A tyrosine, the only aromatic residue at the site, lies among helices and short loops on the target, the protein insensitive-like from butterflies (Papilionoidea). A nanobody directed at this surface was varied one substitution at a time, and each variant was compared with the best design so far, termed the reference. No binder was made or assayed, and all structures and outcomes were computed.

The target sequence was: MVPIGDGNAKIPMEIYTSIKWDSYTMATRNLLSAVFPRHILATHSLSGNRSPAFPNKPAKEKLDPKLVHDIVKTVVEKCGVPENIVRKAITSKCADETKMLRHRQKNKIE

The starting nanobody, numbered sequentially rather than by an antibody scheme, was: DVQLQASGGGSVQAGGSLRLSCVASQNSPLPDAAGWYRQVPGSQRERVALIFEDTIIYAGSVEGRFTISRDNAKNSIYLQMNNLKPEDSAVYYCRAEKDRAYWGQGTQVTVSS

In silico complex, binder last:
Amino acid sequence: MVPIGDGNAKIPMEIYTSIKWDSYTMATRNLLSAVFPRHILATHSLSGNRSPAFPNKPAKEKLDPKLVHDIVKTVVEKCGVPENIVRKAITSKCADETKMLRHRQKNKIE
Amino acid sequence: DVQLQASGGGSVQAGGSLRLSCVASQNSPLPDAAGWYRQVPGSQRERVALIFEDTIIYAGSVEGRFTISRDNAKNSIYLQMNNLKPEDSAVYYCRAEKDRAYWGQGTQVTVSS
């Protein structure tokens, strides 16, 4: 296991060496998948905010901020991009995983 | 799969302008993450500008002179290059990415003194 960022997140060496650092989006998505279980990515968010417009929907929990920081720091350093565009890539991955989870749940309900 | 077609390169004098275009083909929408890169012979490709939805990033050497934009109706991104300098001479490539990267072919930009 290789520590990344400040060392709270650790990933397998094989994953770390396979990451293509010329793509900040692919690096971000690969690191997220290596650090977090898929169901966590599908059910958590960066902010964890509850929507005031839909008060009956539960607030999402935040992804562990220490692990997110390690991912962001690593992508910023290795890919040479600012934090704001890395955060966009994280939100995009979580949204994709939420969509895929809903499809799996719908297919199981007959 | 996304196929990218870049165009708009050419020769201009220093202080001139060019507009590069990159269009994604057919039935494949341009991914939200895209950008422009350039390469001088003997060097690695360097990032010029990135766009992800409403977030835009420029290399320091081009900030204030270059503008990246996207037109979803035309499935395209653009690079408006103003106040061109000889050091901007390079082959310019567009790129789009999501789970994999897609590259356009290069278009040559040559800026003479």

In the starting model, the nanobody's CDR2 rested against target Tyr24 and the helix bearing Ile85 and Lys88. CDR3 met target Asp22, Ser23, Thr25 and Arg29, while framework Arg47 reached the backbone of target Cys79 and Gly80.

The binder bearing Glu53Asp, in CDR2, was predicted to hold the target better than the reference. Glu53 had formed a salt bridge with target Lys88, whereas the shorter aspartate only grazed that lysine. The charge was preserved, but the contacts did not explain the gain. This variant became the reference.

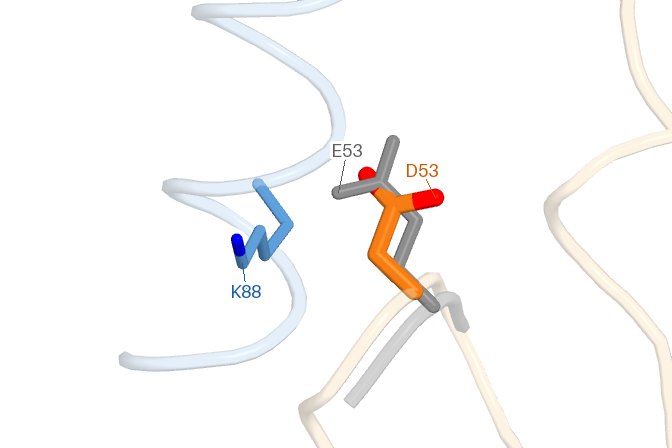
Glu53Asp beside target Lys88, with the old side chain in gray, the new one in orange and target residues in blue. The close-ups each come from a single predicted structure, whose polar contacts are dashed; a bond that most other predictions lack is treated as absent in the text.

For the Glu97Gly variant, binding was expected to be far weaker than that of the reference. Glu97, in CDR3, had hydrogen-bonded to target Ser23 and Thr25, including the Thr25 backbone, and lay against both residues and Tyr24. With glycine, no reliable binding geometry emerged, suggesting that the missing side chain had served as an anchor.

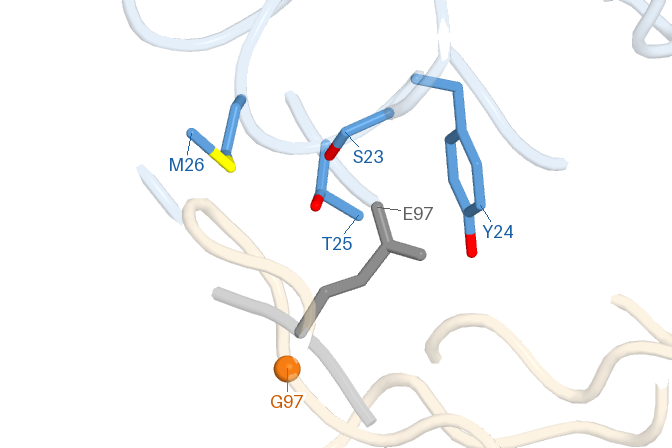
Glu97Gly, laid onto the earlier design's pose, with target Ser23, Tyr24, Thr25 and Met26.

In the model, the Arg100Ser variant bound about as tightly as the reference. Both side chains at this CDR3 position merely brushed target Met26, so the arginine's length and charge apparently contributed little. The substitution was not retained.

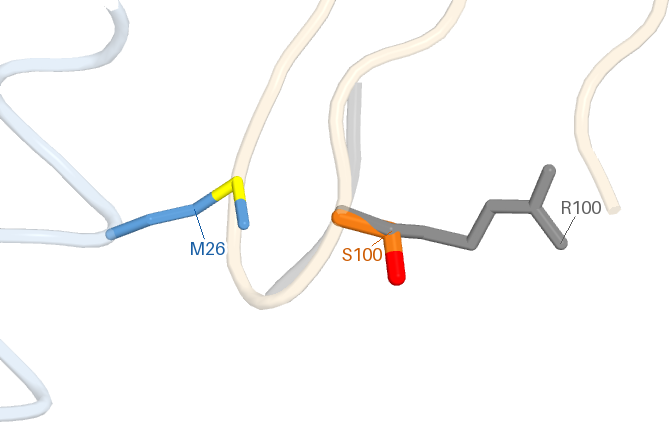
Arg100Ser near target Met26.

Glu97Leu made predicted binding much weaker, and the nanobody could no longer be placed with confidence. Leucine offers comparable bulk but cannot accept hydrogen bonds from target Ser23 and Thr25. Filling the space was evidently not enough.

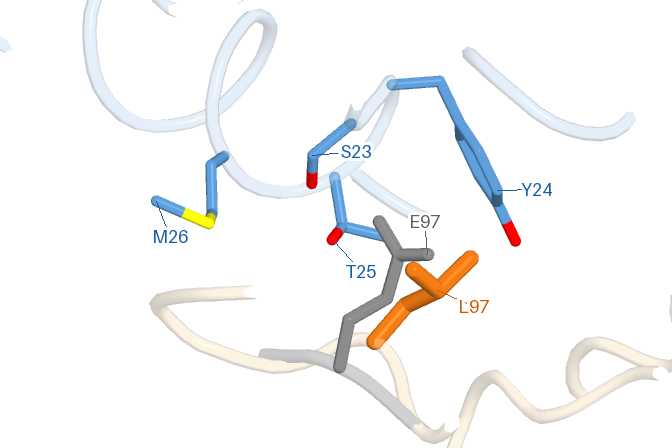
Glu97Leu, superimposed on the earlier design's pose, with target Ser23, Tyr24, Thr25 and Met26.

Thr55His was computed to disfavor complex formation strongly. The small, branched threonine in CDR2 had sat against target Ile85, whereas the histidine variant yielded no dependable complex. An imidazole ring may have been too large for a position so close to the helix.

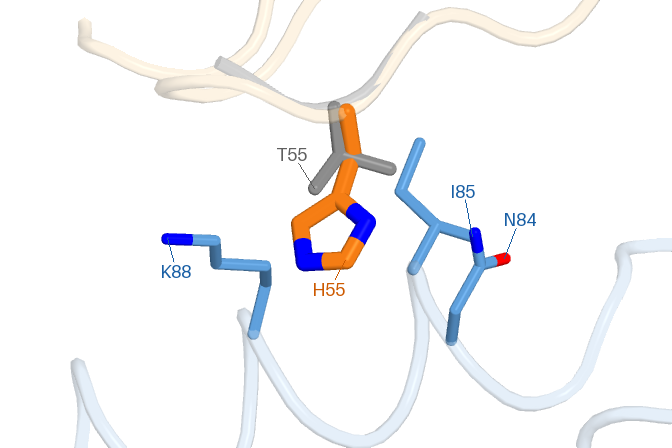
Thr55His, laid onto the earlier design's pose, with target Asn84, Ile85 and Lys88.

The binder bearing Asp54Gly, also in CDR2, was predicted to hold the target less well than the reference. The salt bridge from Asp54 to target Lys88 disappeared, and glycine made no lasting contact. Binder Asp53 took over the lysine, but Leu50 lost touch with target Ile85. Reduced negative charge or a more flexible loop could each have contributed.

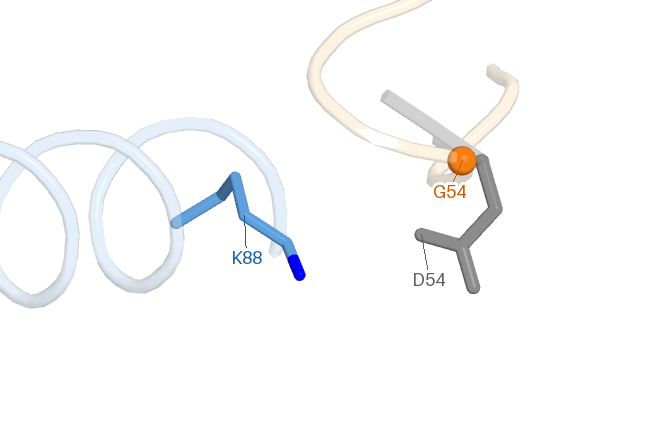
Asp54Gly beside target Lys88.

For the Leu50Glu variant, the expectation was weaker binding. This CDR2 leucine had leaned on target Ile85, and the glutamate touched both Ile85 and Tyr24, probably paying a penalty for shedding water in largely nonpolar surroundings. Elsewhere, binder Asp53 paired with target Lys88 and Thr55 reached target Asn84, while binder Lys98 lost its salt bridge to target Asp96 and its like-charge contact with Arg29.

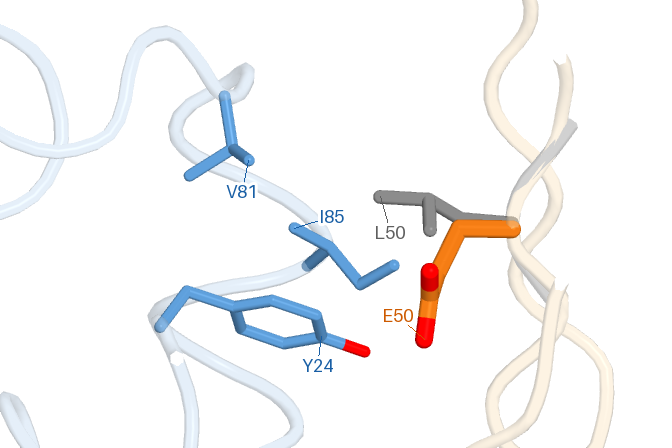
Leu50Glu among target Tyr24, Val81 and Ile85.

According to the predictions, the Glu97Trp variant bound far less tightly than the reference. No credible arrangement replaced the one in which glutamate engaged target Ser23, Tyr24 and Thr25. The indole can donate a hydrogen bond, but it cannot stand in for a carboxylate as an acceptor.

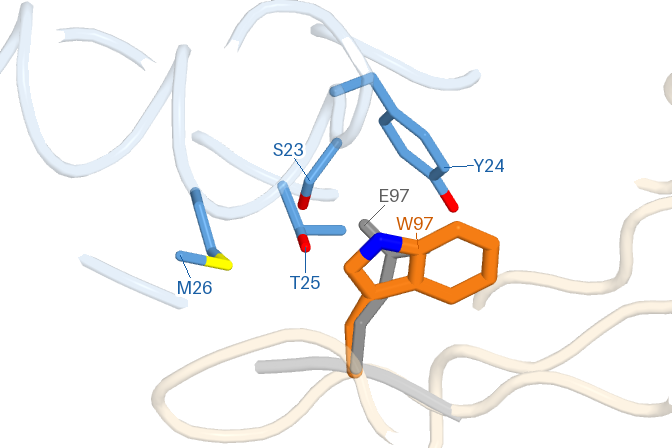
Glu97Trp, placed on the earlier design's pose, with target Ser23, Tyr24, Thr25 and Met26.

Ile57Ala made predicted binding stronger. The CDR2 isoleucine had contacted target Pro82 and Ile85, and alanine kept only the proline in this model. Around it, binder Leu50 gained target Val81, Thr55 gained Asn84, and Asp53 replaced Asp54 as the partner of Lys88. Binder Lys98 also lost its contact with the like-charged target Arg29. The smaller side chain may have let CDR2 settle more comfortably against the helix. The substitution was carried forward, making Glu53Asp/Ile57Ala the reference.

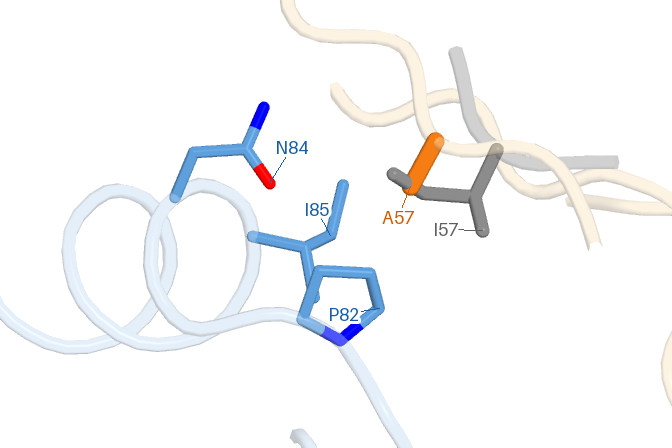
Ile57Ala with target Pro82, Asn84 and Ile85.

Ala101Leu was computed to favor complex formation. Alanine at this CDR3 position had made no consistent contact, but leucine reached target Asp22 and Ser23. It probably extended the buried surface next to Glu97, since even polar residues offer carbon atoms to pack against. The substitution was added to the reference.

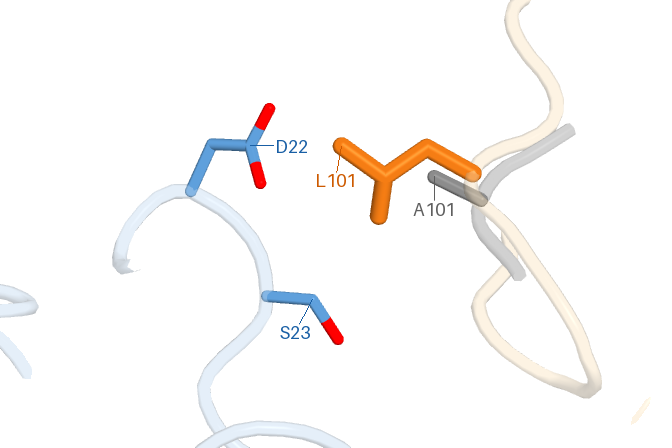
Ala101Leu against target Asp22 and Ser23.

The binder bearing Leu101Val was predicted to hold the target about as well as this new reference. Valine still touched target Asp22 and Ser23, although binder Leu50 lost a contact with target Tyr24. Either branched side chain seemed long enough to cover the loop, and leucine was kept.

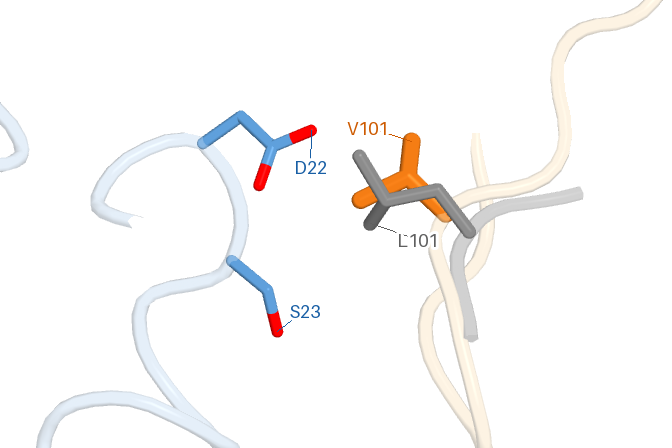
Leu101Val against target Asp22 and Ser23.

For the Glu97Ser variant, binding was expected to be far weaker. In the reference, the glutamate by then hydrogen-bonded to the backbone of target Tyr24 as well as to Ser23 and Thr25. Serine left the docking uncertain. Although polar, it presumably lacked the reach and the paired oxygens needed to engage several donors at once.

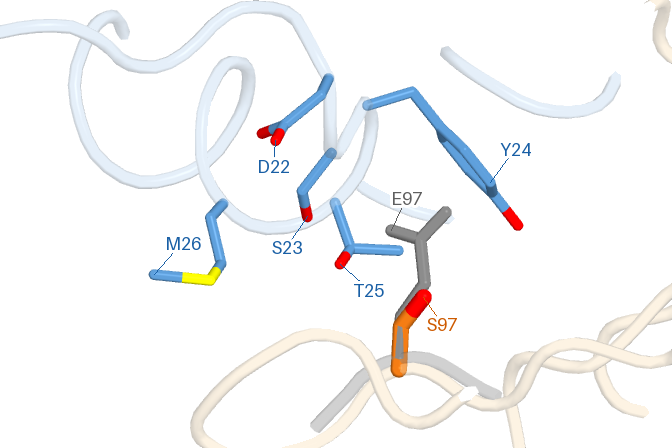
Glu97Ser, laid onto the earlier design's pose, with target Asp22 through Met26.

In the model, the Ile56Ala variant bound much less tightly than the reference. The backbone of this CDR2 residue had hydrogen-bonded to target Asn84, and with alanine no stable contact remained. Binder Arg47 lost target Pro82, and Glu97 lost its bond to the Tyr24 backbone and its packing on Thr25. New links from binder Arg47 to the target Cys79 backbone and from Asp54 to Lys88 did not compensate. Because alanine has the same backbone groups, the effect was probably indirect, with the isoleucine side chain helping to hold CDR2 in shape.

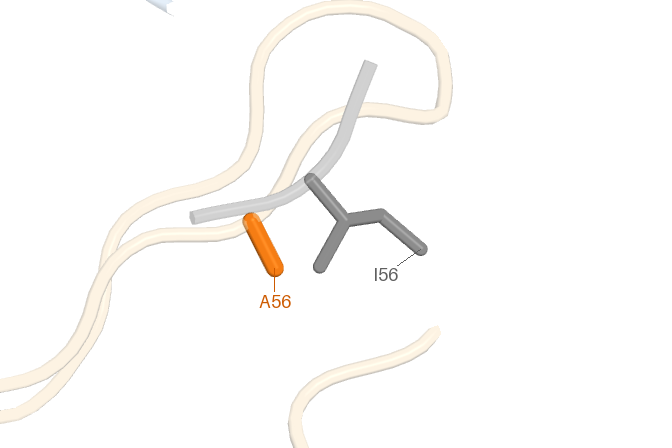
Ile56Ala, with no target residue close enough to be drawn.

Glu97Trp, now introduced alongside Ile57Ala and Ala101Leu, made predicted binding much weaker. The glutamate's hydrogen bonds to target Ser23, Tyr24 and Thr25 again gave way to a complex that could not be reliably modelled. The improvements elsewhere apparently could not make up for that network.

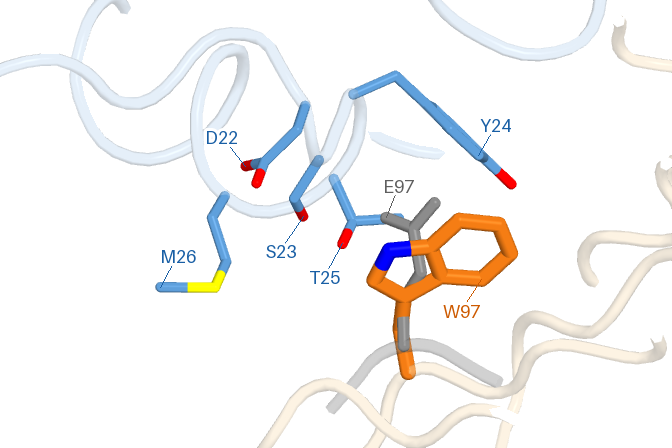
Glu97Trp, superimposed on the earlier design's pose, with target Asp22 through Met26.

Phe52Tyr was computed to leave complex formation essentially unaffected. The CDR2 phenylalanine lay against target Tyr24, Thr25, Ile85, Lys88, Ala89 and Ser92. Tyrosine preserved all of these contacts and added a hydrogen bond to Ser92, which perhaps only repaid the cost of taking its hydroxyl out of water. Phenylalanine was retained.

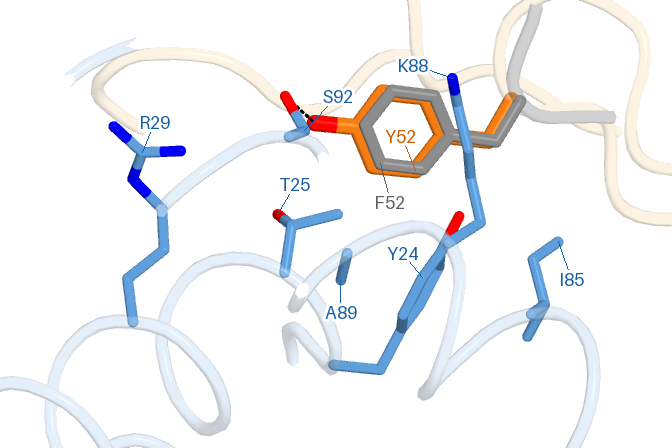
Phe52Tyr with target Tyr24, Thr25, Arg29, Ile85, Lys88, Ala89 and Ser92.

The binder bearing Leu30Phe was predicted to hold the target about as well as the reference. Neither side chain at this CDR1 position made persistent contact with the target, so the ring had no evident partner. The reference was unchanged.

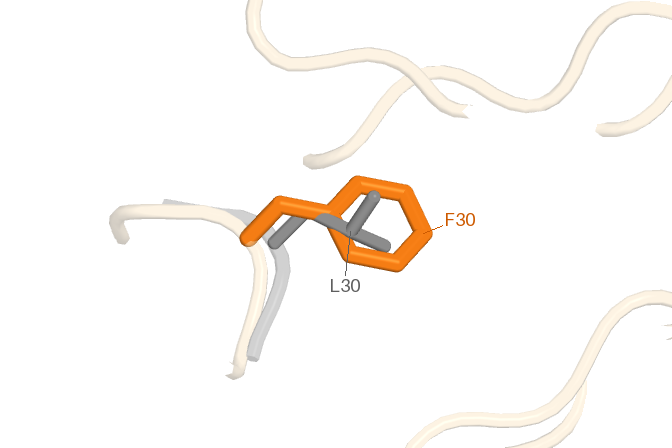
Leu30Phe, with no target residue near enough to be shown.

For the Glu97Phe variant, binding was expected to be far weaker, and no trustworthy complex was obtained. A phenyl ring could supply none of the glutamate's hydrogen bonds to target Ser23, Tyr24 and Thr25. Small, polar, aliphatic and aromatic replacements had thus fared alike, pointing to a need for the carboxylate or its particular geometry.

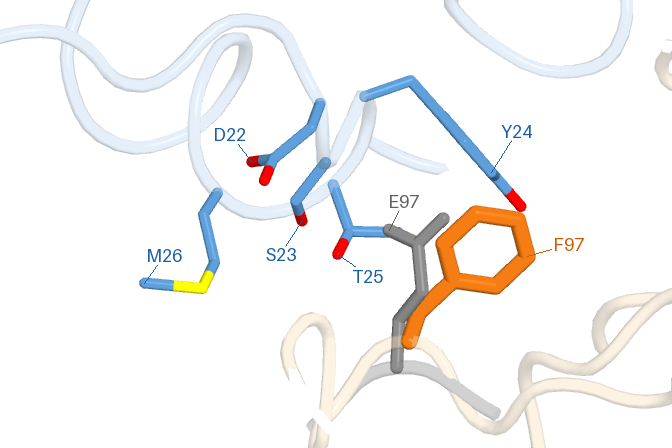
Glu97Phe, laid onto the earlier design's pose, with target Asp22 through Met26.

The best design overall was Glu53Asp/Ile57Ala/Ala101Leu, which was predicted to bind far better than the starting nanobody, with a confidently modelled interface.

Its sequence was: DVQLQASGGGSVQAGGSLRLSCVASQNSPLPDAAGWYRQVPGSQRERVALIFDDTIAYAGSVEGRFTISRDNAKNSIYLQMNNLKPEDSAVYYCRAEKDRLYWGQGTQVTVSS

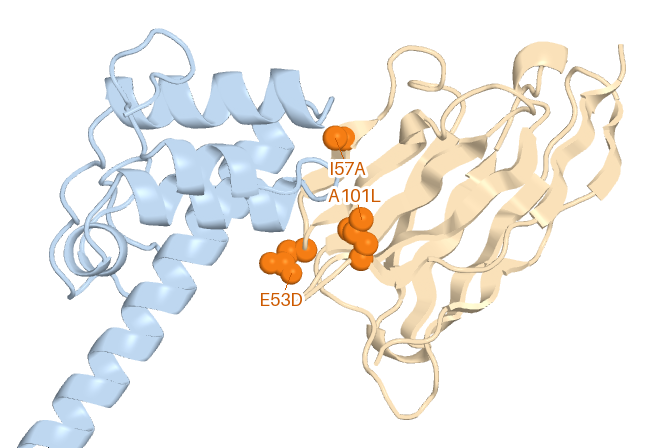
The whole final complex, with the target in pale blue, the binder in pale orange and the side chains that differ from the start as orange spheres.

Taken together, the predictions favored a binder that joined a polar anchor to a closely fitted nonpolar patch. The anchor was binder Glu97, hydrogen-bonded to target Ser23, Tyr24 and Thr25, and it was best flanked by leucine or valine at position 101 to cover target Asp22 and Ser23. Binder Arg47 and Arg95, neither of them varied, added bonds to the backbone of target Gly80 and Asp22, respectively.

Over the patch around target Tyr24 and Ile85, the models favored leucine at binder position 50, either phenylalanine or tyrosine at 52, and compact side chains at 55 and 57, namely threonine and alanine. They also favored keeping Ile56, whose backbone met target Asn84, and aspartates at 53 and 54 near target Lys88. The substitutions tried at positions 30 and 100 made little difference. The changes they argued against were replacing Glu97, placing a charge at 50, putting a ring at 55, trimming Ile56 and exchanging Asp54 for glycine.